# Recognition of a DUF4251 domain-containing protein by a helical minibinder

The target, a DUF4251 domain-containing protein from Cytophagales (possibly one domain of it): MMKQLLWGIVFFVGLSSQSVFAQKCNMKQFKDKCVTALQRQRGYTFLKSYPLDGQGGVKKKIKYSYILSRGNTYLLTMANRRADAKGISVTITTSSGKTLLSSYDESKKKFHAVVGFKPKVTGIYYFTFEFQNTRNYCAASVLGFKR

The starting minibinder, 74 residues long: GPDDDENTPDEIREMRAAAEEFLRENGDDPDPESVAAARLMLRLVNRGDRGINRAFRDFNANVSAMLEEALRSQ

Backbone model:
Amino acid sequence: MMKQLLWGIVFFVGLSSQSVFAQKCNMKQFKDKCVTALQRQRGYTFLKSYPLDGQGGVKKKIKYSYILSRGNTYLLTMANRRADAKGISVTITTSSGKTLLSSYDESKKKFHAVVGFKPKVTGIYYFTFEFQNTRNYCAASVLGFKR
Amino acid sequence: GPDDDENTPDEIREMRAAAEEFLRENGDDPDPESVAAARLMLRLVNRGDRGINRAFRDFNANVSAMLEEALRSQ
């Protein structure tokens, strides 16, 4: 009777462990999609990847910064499990808080998975990623540049 | 041209303020690349360099080359 209970407990624990699978944000697959999208654009070189783990909705905005150089063109690609990175947007702002562009077209309610930007001034720029109109809180972004 | 390579006084003031604020706020969450870039920007601004655009022109290419070299060394 005691051995049967111990076997049942071990089996239940084992089943519990096996039924727990990677429900965590596996950003590597989305980073790889972002790199592929960047490589489809002629002349762009990879600079940085950005994990976008919204932690089940706890983080609806994730902010990163980078120094962008005048004279370069930059590309941000985004990916999640949805087509065209639906549900994730990026807003690019200057250090003074001026919004330069957004990947979400408010008038058309449309997400764009790729945005390009050519800074007029070398400086620190902020990329604010936002999960919008979605319960999908797992994504990635990649920054690339060309001269 | 020289005008393309020189920053205005307003741009320099903004660069200084932004780099100081970045280093103040992100001391505990270091992105080493961004910290190094902010420190370089402050160094140039503090010594009166008006050619920040020119100084950073190759920054991204240098970062990219360093990443490629590290991968080849594995």

The site combines target strands, which present Leu47, Lys48, Tyr66, Ile67, Tyr74, Ile124 and Phe145, with target loops that include Ser69 to Asn72, Val121 and Thr122. All three binder helices touch it. The structures and binding effects described here are computed, and none is measured. Each candidate is made from the current lead and compared with it. Mutations and residues belong to the binder unless marked as the target's.

## Helices 1 and 2 against the target

The predicted affinity of the S34M candidate comes out far ahead of the starting design. Ser34, on helix 2, only grazes target Ser65 and Tyr66, whereas methionine lies against both and reaches target Ile67 and Ile124. Burial of these nonpolar side chains probably supplies the gain, although helix 3 contacts also shift. This candidate becomes the current lead.

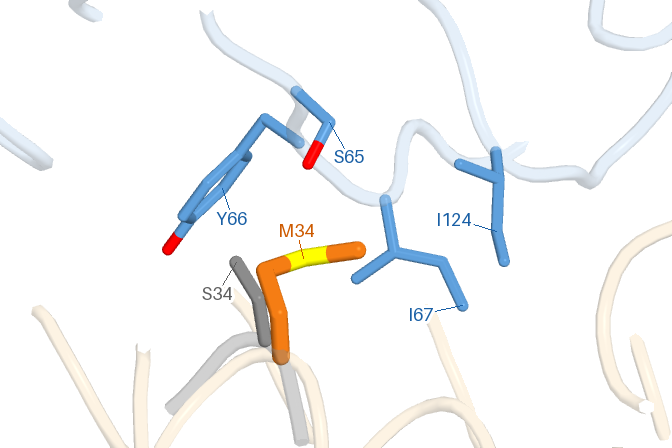
S34M, with the old side chain gray, the new one orange, and target Ser65, Tyr66, Ile67 and Ile124 blue. Only one of the repeated predictions is pictured each time, with dashes for its possible hydrogen bonds; the description keeps to bonds found in a majority of the models.

With M41S, modelled affinity decreases sharply. Met41, further along helix 2, covers target Ile67 and Gly123, while serine scarcely reaches the isoleucine. Glycine has no side chain, so covering the surface beside it may take a long nonpolar partner.

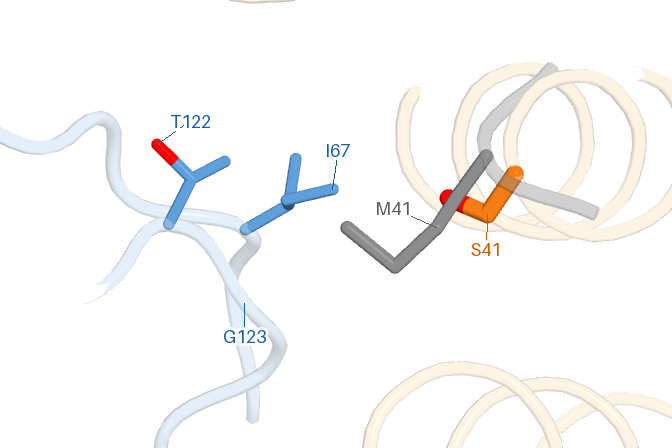
M41S beside target Ile67, Thr122 and Gly123.

The next mutation, F22D, is predicted to hurt binding severely. Phe22 on helix 1 rests on target Ile124, and the aspartate candidate cannot be placed reliably. A carboxylate is costly to strip of water and presumably gets little in return from an isoleucine.

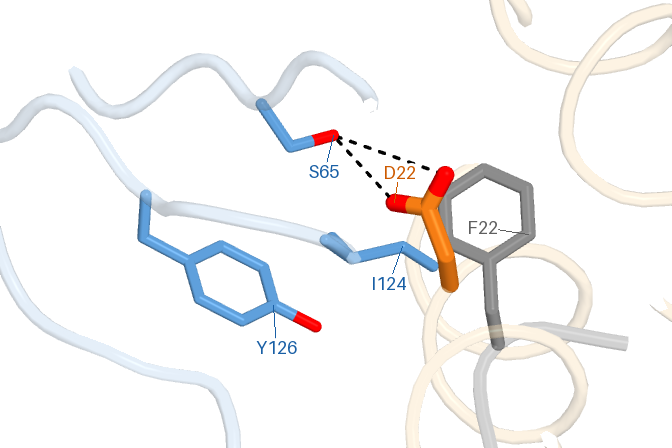
F22D near target Ser65, Ile124 and Tyr126.

For A38F, the prediction is a steep decline from the current lead. Ala38 on helix 2 just brushes target Ile124, and phenylalanine engages both that residue and target Ile67. However, Phe22 loses target Ile124 and Met34 loses target Ser65, suggesting that the ring displaces well-seated neighbours.

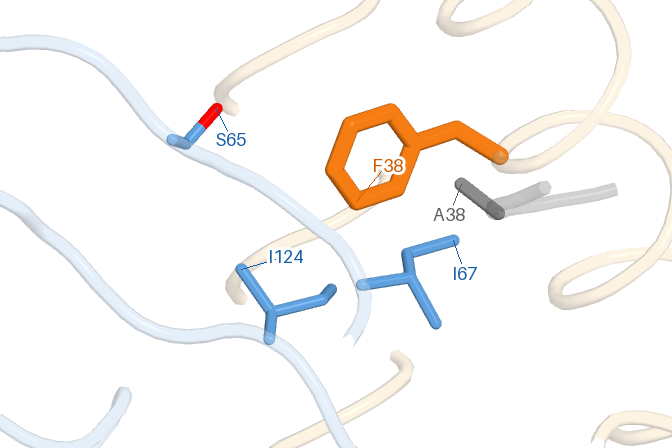
A38F with target Ser65, Ile67 and Ile124.

Set against the current lead, E11P falls far behind in computed affinity. Glu11 on helix 1 leans on target Val121, and with proline no dependable bound arrangement emerges. Proline lacks the amide hydrogen used in helical bonding, so the damage may lie in the backbone.

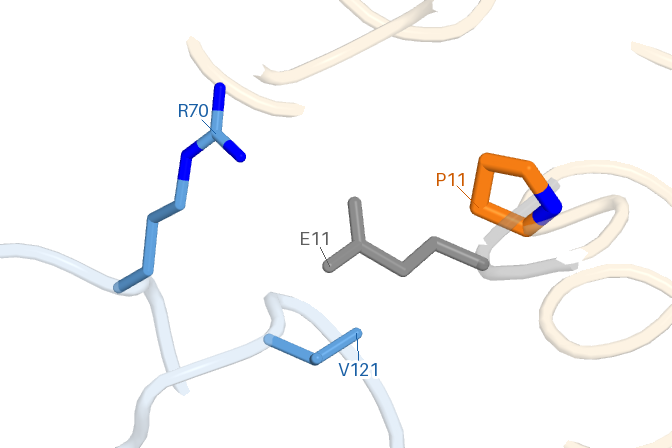
E11P near target Arg70 and Val121.

## Helix 3 along the loop and strands

Predicted affinity decreases with R57F. Arg57 lies along target Ser69 and Gly71 and hydrogen-bonds to the backbone of target Arg70. Phenylalanine keeps a main-chain bond to target Ser69 but settles against target Asn72 and Arg147. Its ring cannot replace arginine's hydrogen bond, a likely source of the loss.

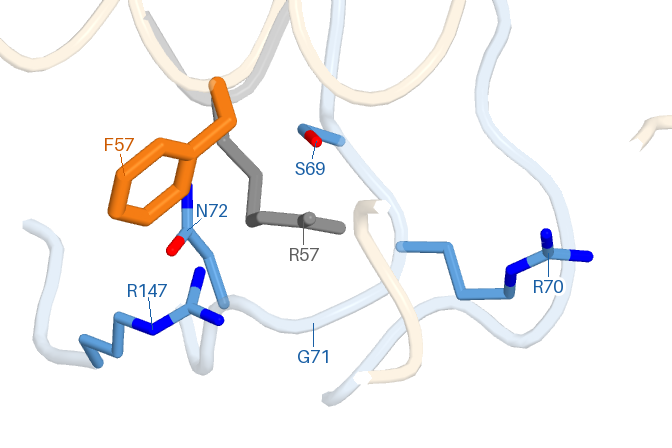
R57F beside target Ser69 to Asn72 and Arg147.

The pair R57L+E68Q is expected to hurt binding. Leu57 touches only target Gly71, giving up both hydrogen bonds to the loop, and Gln68 loses the marginal contact of Glu68 with target Thr45. Position 57 seems the likelier cause, but neither mutation is tested alone.

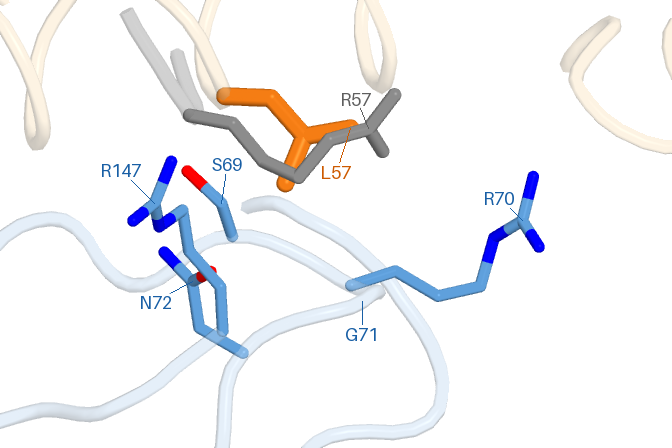
R57L beside target Ser69 to Asn72 and Arg147.

For N60W, computed affinity shows a large decline. Asn60 hydrogen-bonds to target Asn72 and Tyr74 and nestles among target Leu47, Tyr74 and Phe145. Tryptophan trades these for target Tyr66 and the backbone of target Ile67, while Glu33 loses its salt bridge to target Lys48. The indole appears too large for the asparagine's niche.

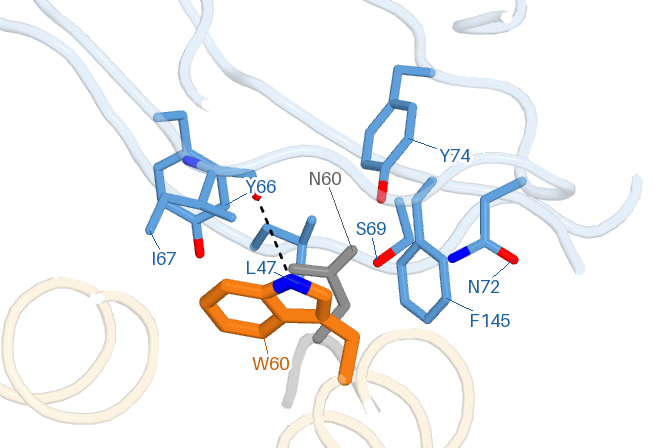
N60W among target Leu47, Tyr66, Ile67, Asn72, Tyr74 and Phe145.

The modelled affinity of F56Q comes out far behind the current lead. Phe56 spans target Ile67 and Thr122, and the glutamine candidate has no convincing placement. A polar amide is probably a poor cover for their methyl groups.

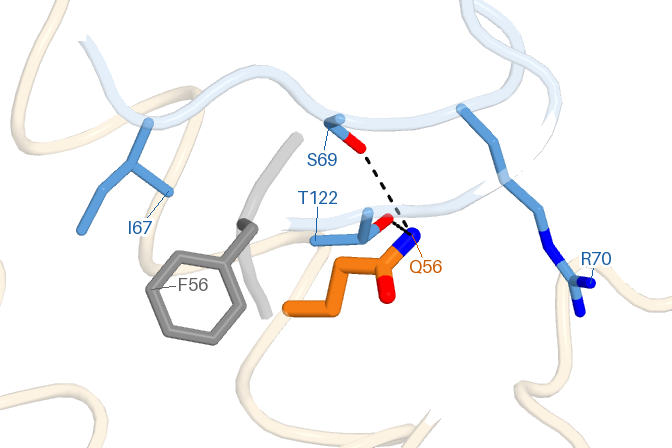
F56Q with target Ile67, Ser69, Arg70 and Thr122.

With S64A, predicted affinity increases. Serine and alanine both sit against target Phe145, so the local contacts do not explain the difference. Alanine favors a helix and puts no hydroxyl against the ring, and a new backbone hydrogen bond from Asp4 to target Arg70 may also contribute. S64A joins S34M in the current lead.

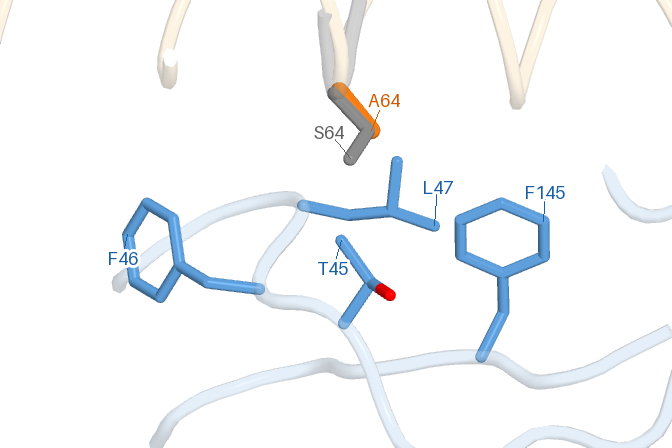
S64A near target Thr45, Phe46, Leu47 and Phe145.

## Around target Ile67 and the adjoining loop

M34W is computed to hurt binding greatly. Met34 fits across target Ser65, Tyr66, Ile67 and Ile124, whereas the tryptophan candidate's position on the target is uncertain. The patch seems to accept a flexible chain more readily than a broad, rigid ring.

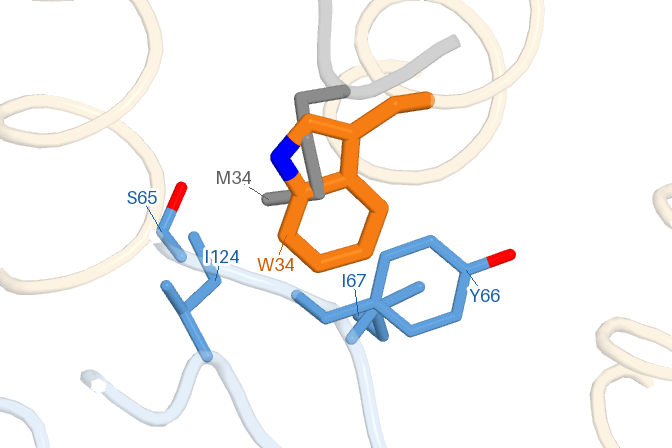
M34W, laid onto the earlier design's pose, with target Ser65, Tyr66, Ile67 and Ile124.

For N60Q, the prediction shows no real departure from the current lead. Glutamine preserves the hydrogen bonds to target Asn72, Tyr74 and the Ile67 backbone. It adds one to target Ser69 but loses contact with target Leu47 and Phe145, changes that may cancel. Asn60 is retained.

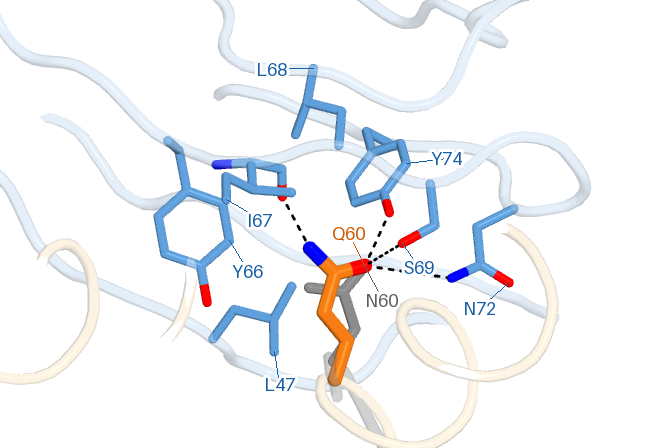
N60Q among target Leu47, Ile67, Ser69, Asn72 and Tyr74.

R57F, now made in the lead carrying Ala64, comes out behind in predicted affinity. The ring contacts target Gly71, Asn72 and Arg147 and removes a positive charge from beside the last. That relief apparently does not repay two lost hydrogen bonds to the target backbone, from Arg57 to target Arg70 and from Asn60 to target Ile67.

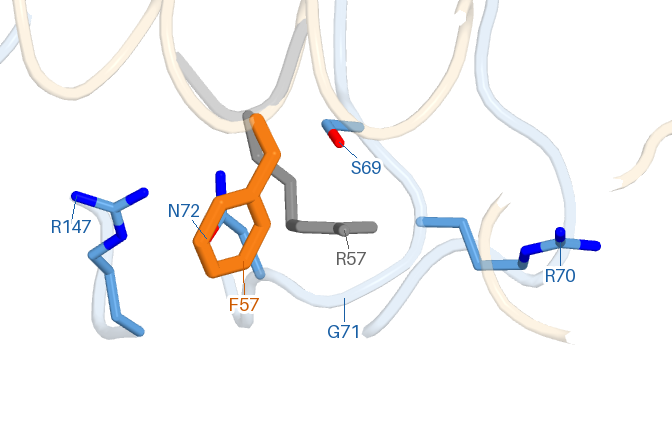
R57F with target Arg70, Gly71, Asn72 and Arg147.

Modelled affinity drops steeply with M41Y. Methionine rests on target Ile67, but tyrosine finds no stable partner, and Phe59 and Asn60 also lose hold of that isoleucine. Taken with M41S, this suggests that shape matters here as well as reach.

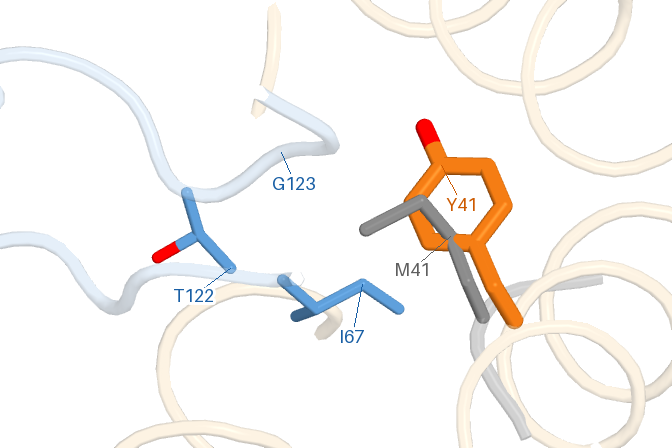
M41Y beside target Ile67, Thr122 and Gly123.

F56W is expected to weaken binding greatly. Tryptophan keeps the contact with target Thr122 and gains a backbone hydrogen bond to target Ser69, but no longer covers target Ile67. Arg57 and Asn60 lose contacts too, as though the larger ring unseats helix 3.

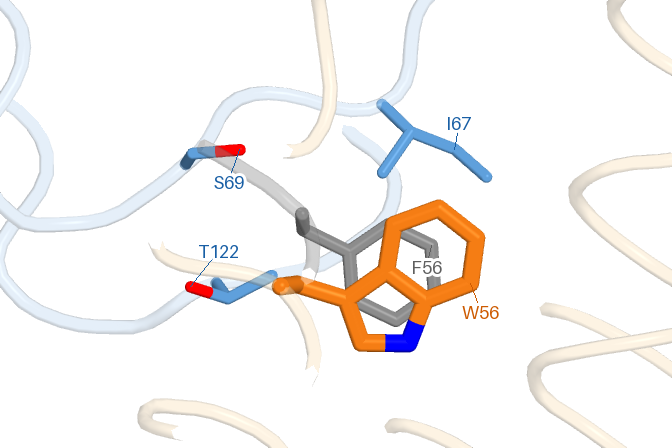
F56W with target Ile67, Ser69 and Thr122.

For M41D, predicted affinity declines far below the current lead. Where Met41 meets target Ile67, aspartate yields no trustworthy model of the complex. It probably combines the short reach of serine with the cost of burying a charge.

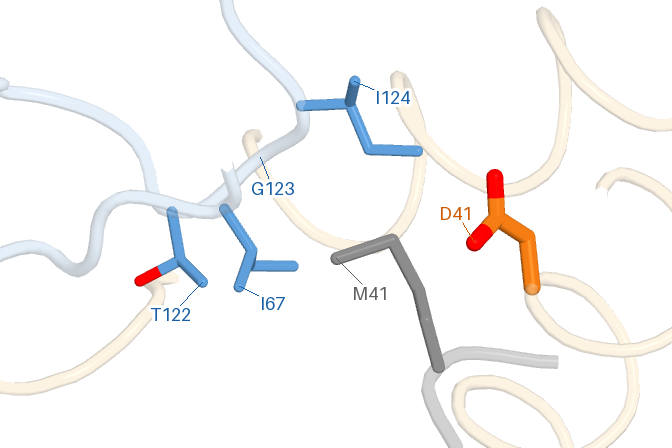
M41D, laid onto the earlier design's pose, with target Ile67 and Thr122 to Ile124.

The computed affinity of P30G+F56M comes out ahead. Met56 keeps phenylalanine's contacts with target Ile67 and Thr122, and both its backbone and Asn60 gain hydrogen bonds to target Ser69. Loop position 30 has no lasting target contact before or after. Methionine may let helix 3 settle, or glycine may relax the loop, but their contributions cannot be separated. Both enter the current lead.

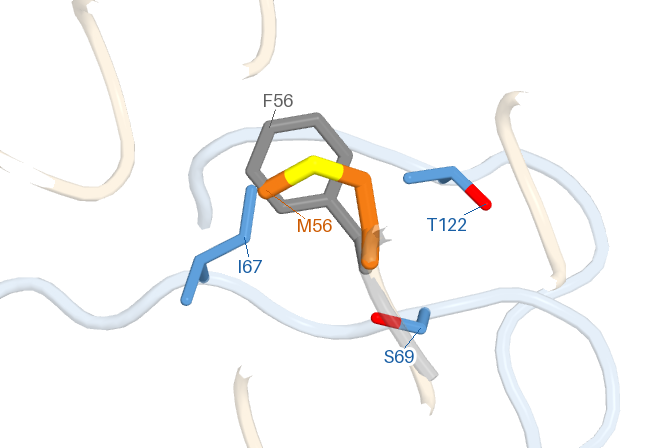
F56M with target Ile67, Ser69 and Thr122.

## Helix 2 beside target Lys48

With E33K, predicted affinity decreases sharply. Glu33 forms a salt bridge with target Lys48 and lies against target Tyr66, to which it also hydrogen-bonds. Lysine keeps none of these, plausibly because like charges repel, and Met34, Met56 and Phe59 lose nonpolar contacts as well.

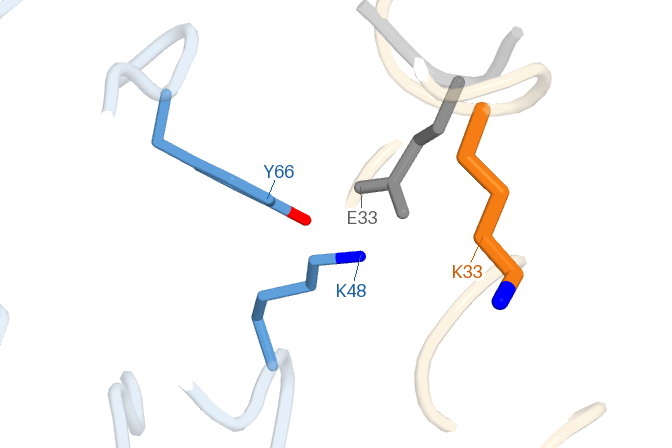
E33K beside target Lys48 and Tyr66.

## The interface as a whole

The best candidate overall is P30G+S34M+F56M+S64A, predicted to bind far better than the start, with a confidently modelled interface.

Its sequence: GPDDDENTPDEIREMRAAAEEFLRENGDDGDPEMVAAARLMLRLVNRGDRGINRAMRDFNANVAAMLEEALRSQ

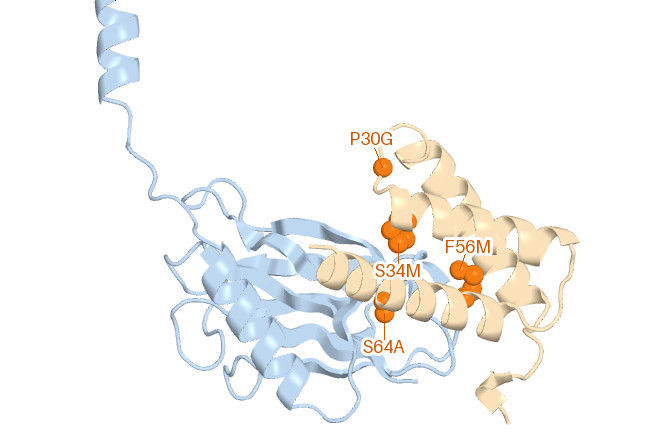
The final complex, with the target pale blue, the binder pale orange and side chains that differ from the start as orange spheres.

The predictions favor a fitted nonpolar cover over target Ile67, Thr122 and Ile124: phenylalanine at binder position 22, methionine at 34 and 41, and phenylalanine or methionine at 56, the latter tested only alongside Gly30. Alanine suits position 38 within this cluster and position 64 against target Phe145.

Around that core, they favor matched polar partners: glutamate at 33 for target Lys48 and Tyr66, arginine at 57 for the target's loop backbone, and either asparagine or glutamine at 60 for target Tyr74. They disfavor the polar or charged replacements tried at 22, 41 and 56, larger rings at 34, 38, 41, 56 and 60, nonpolar side chains at 57, a positive charge at 33, and proline at 11.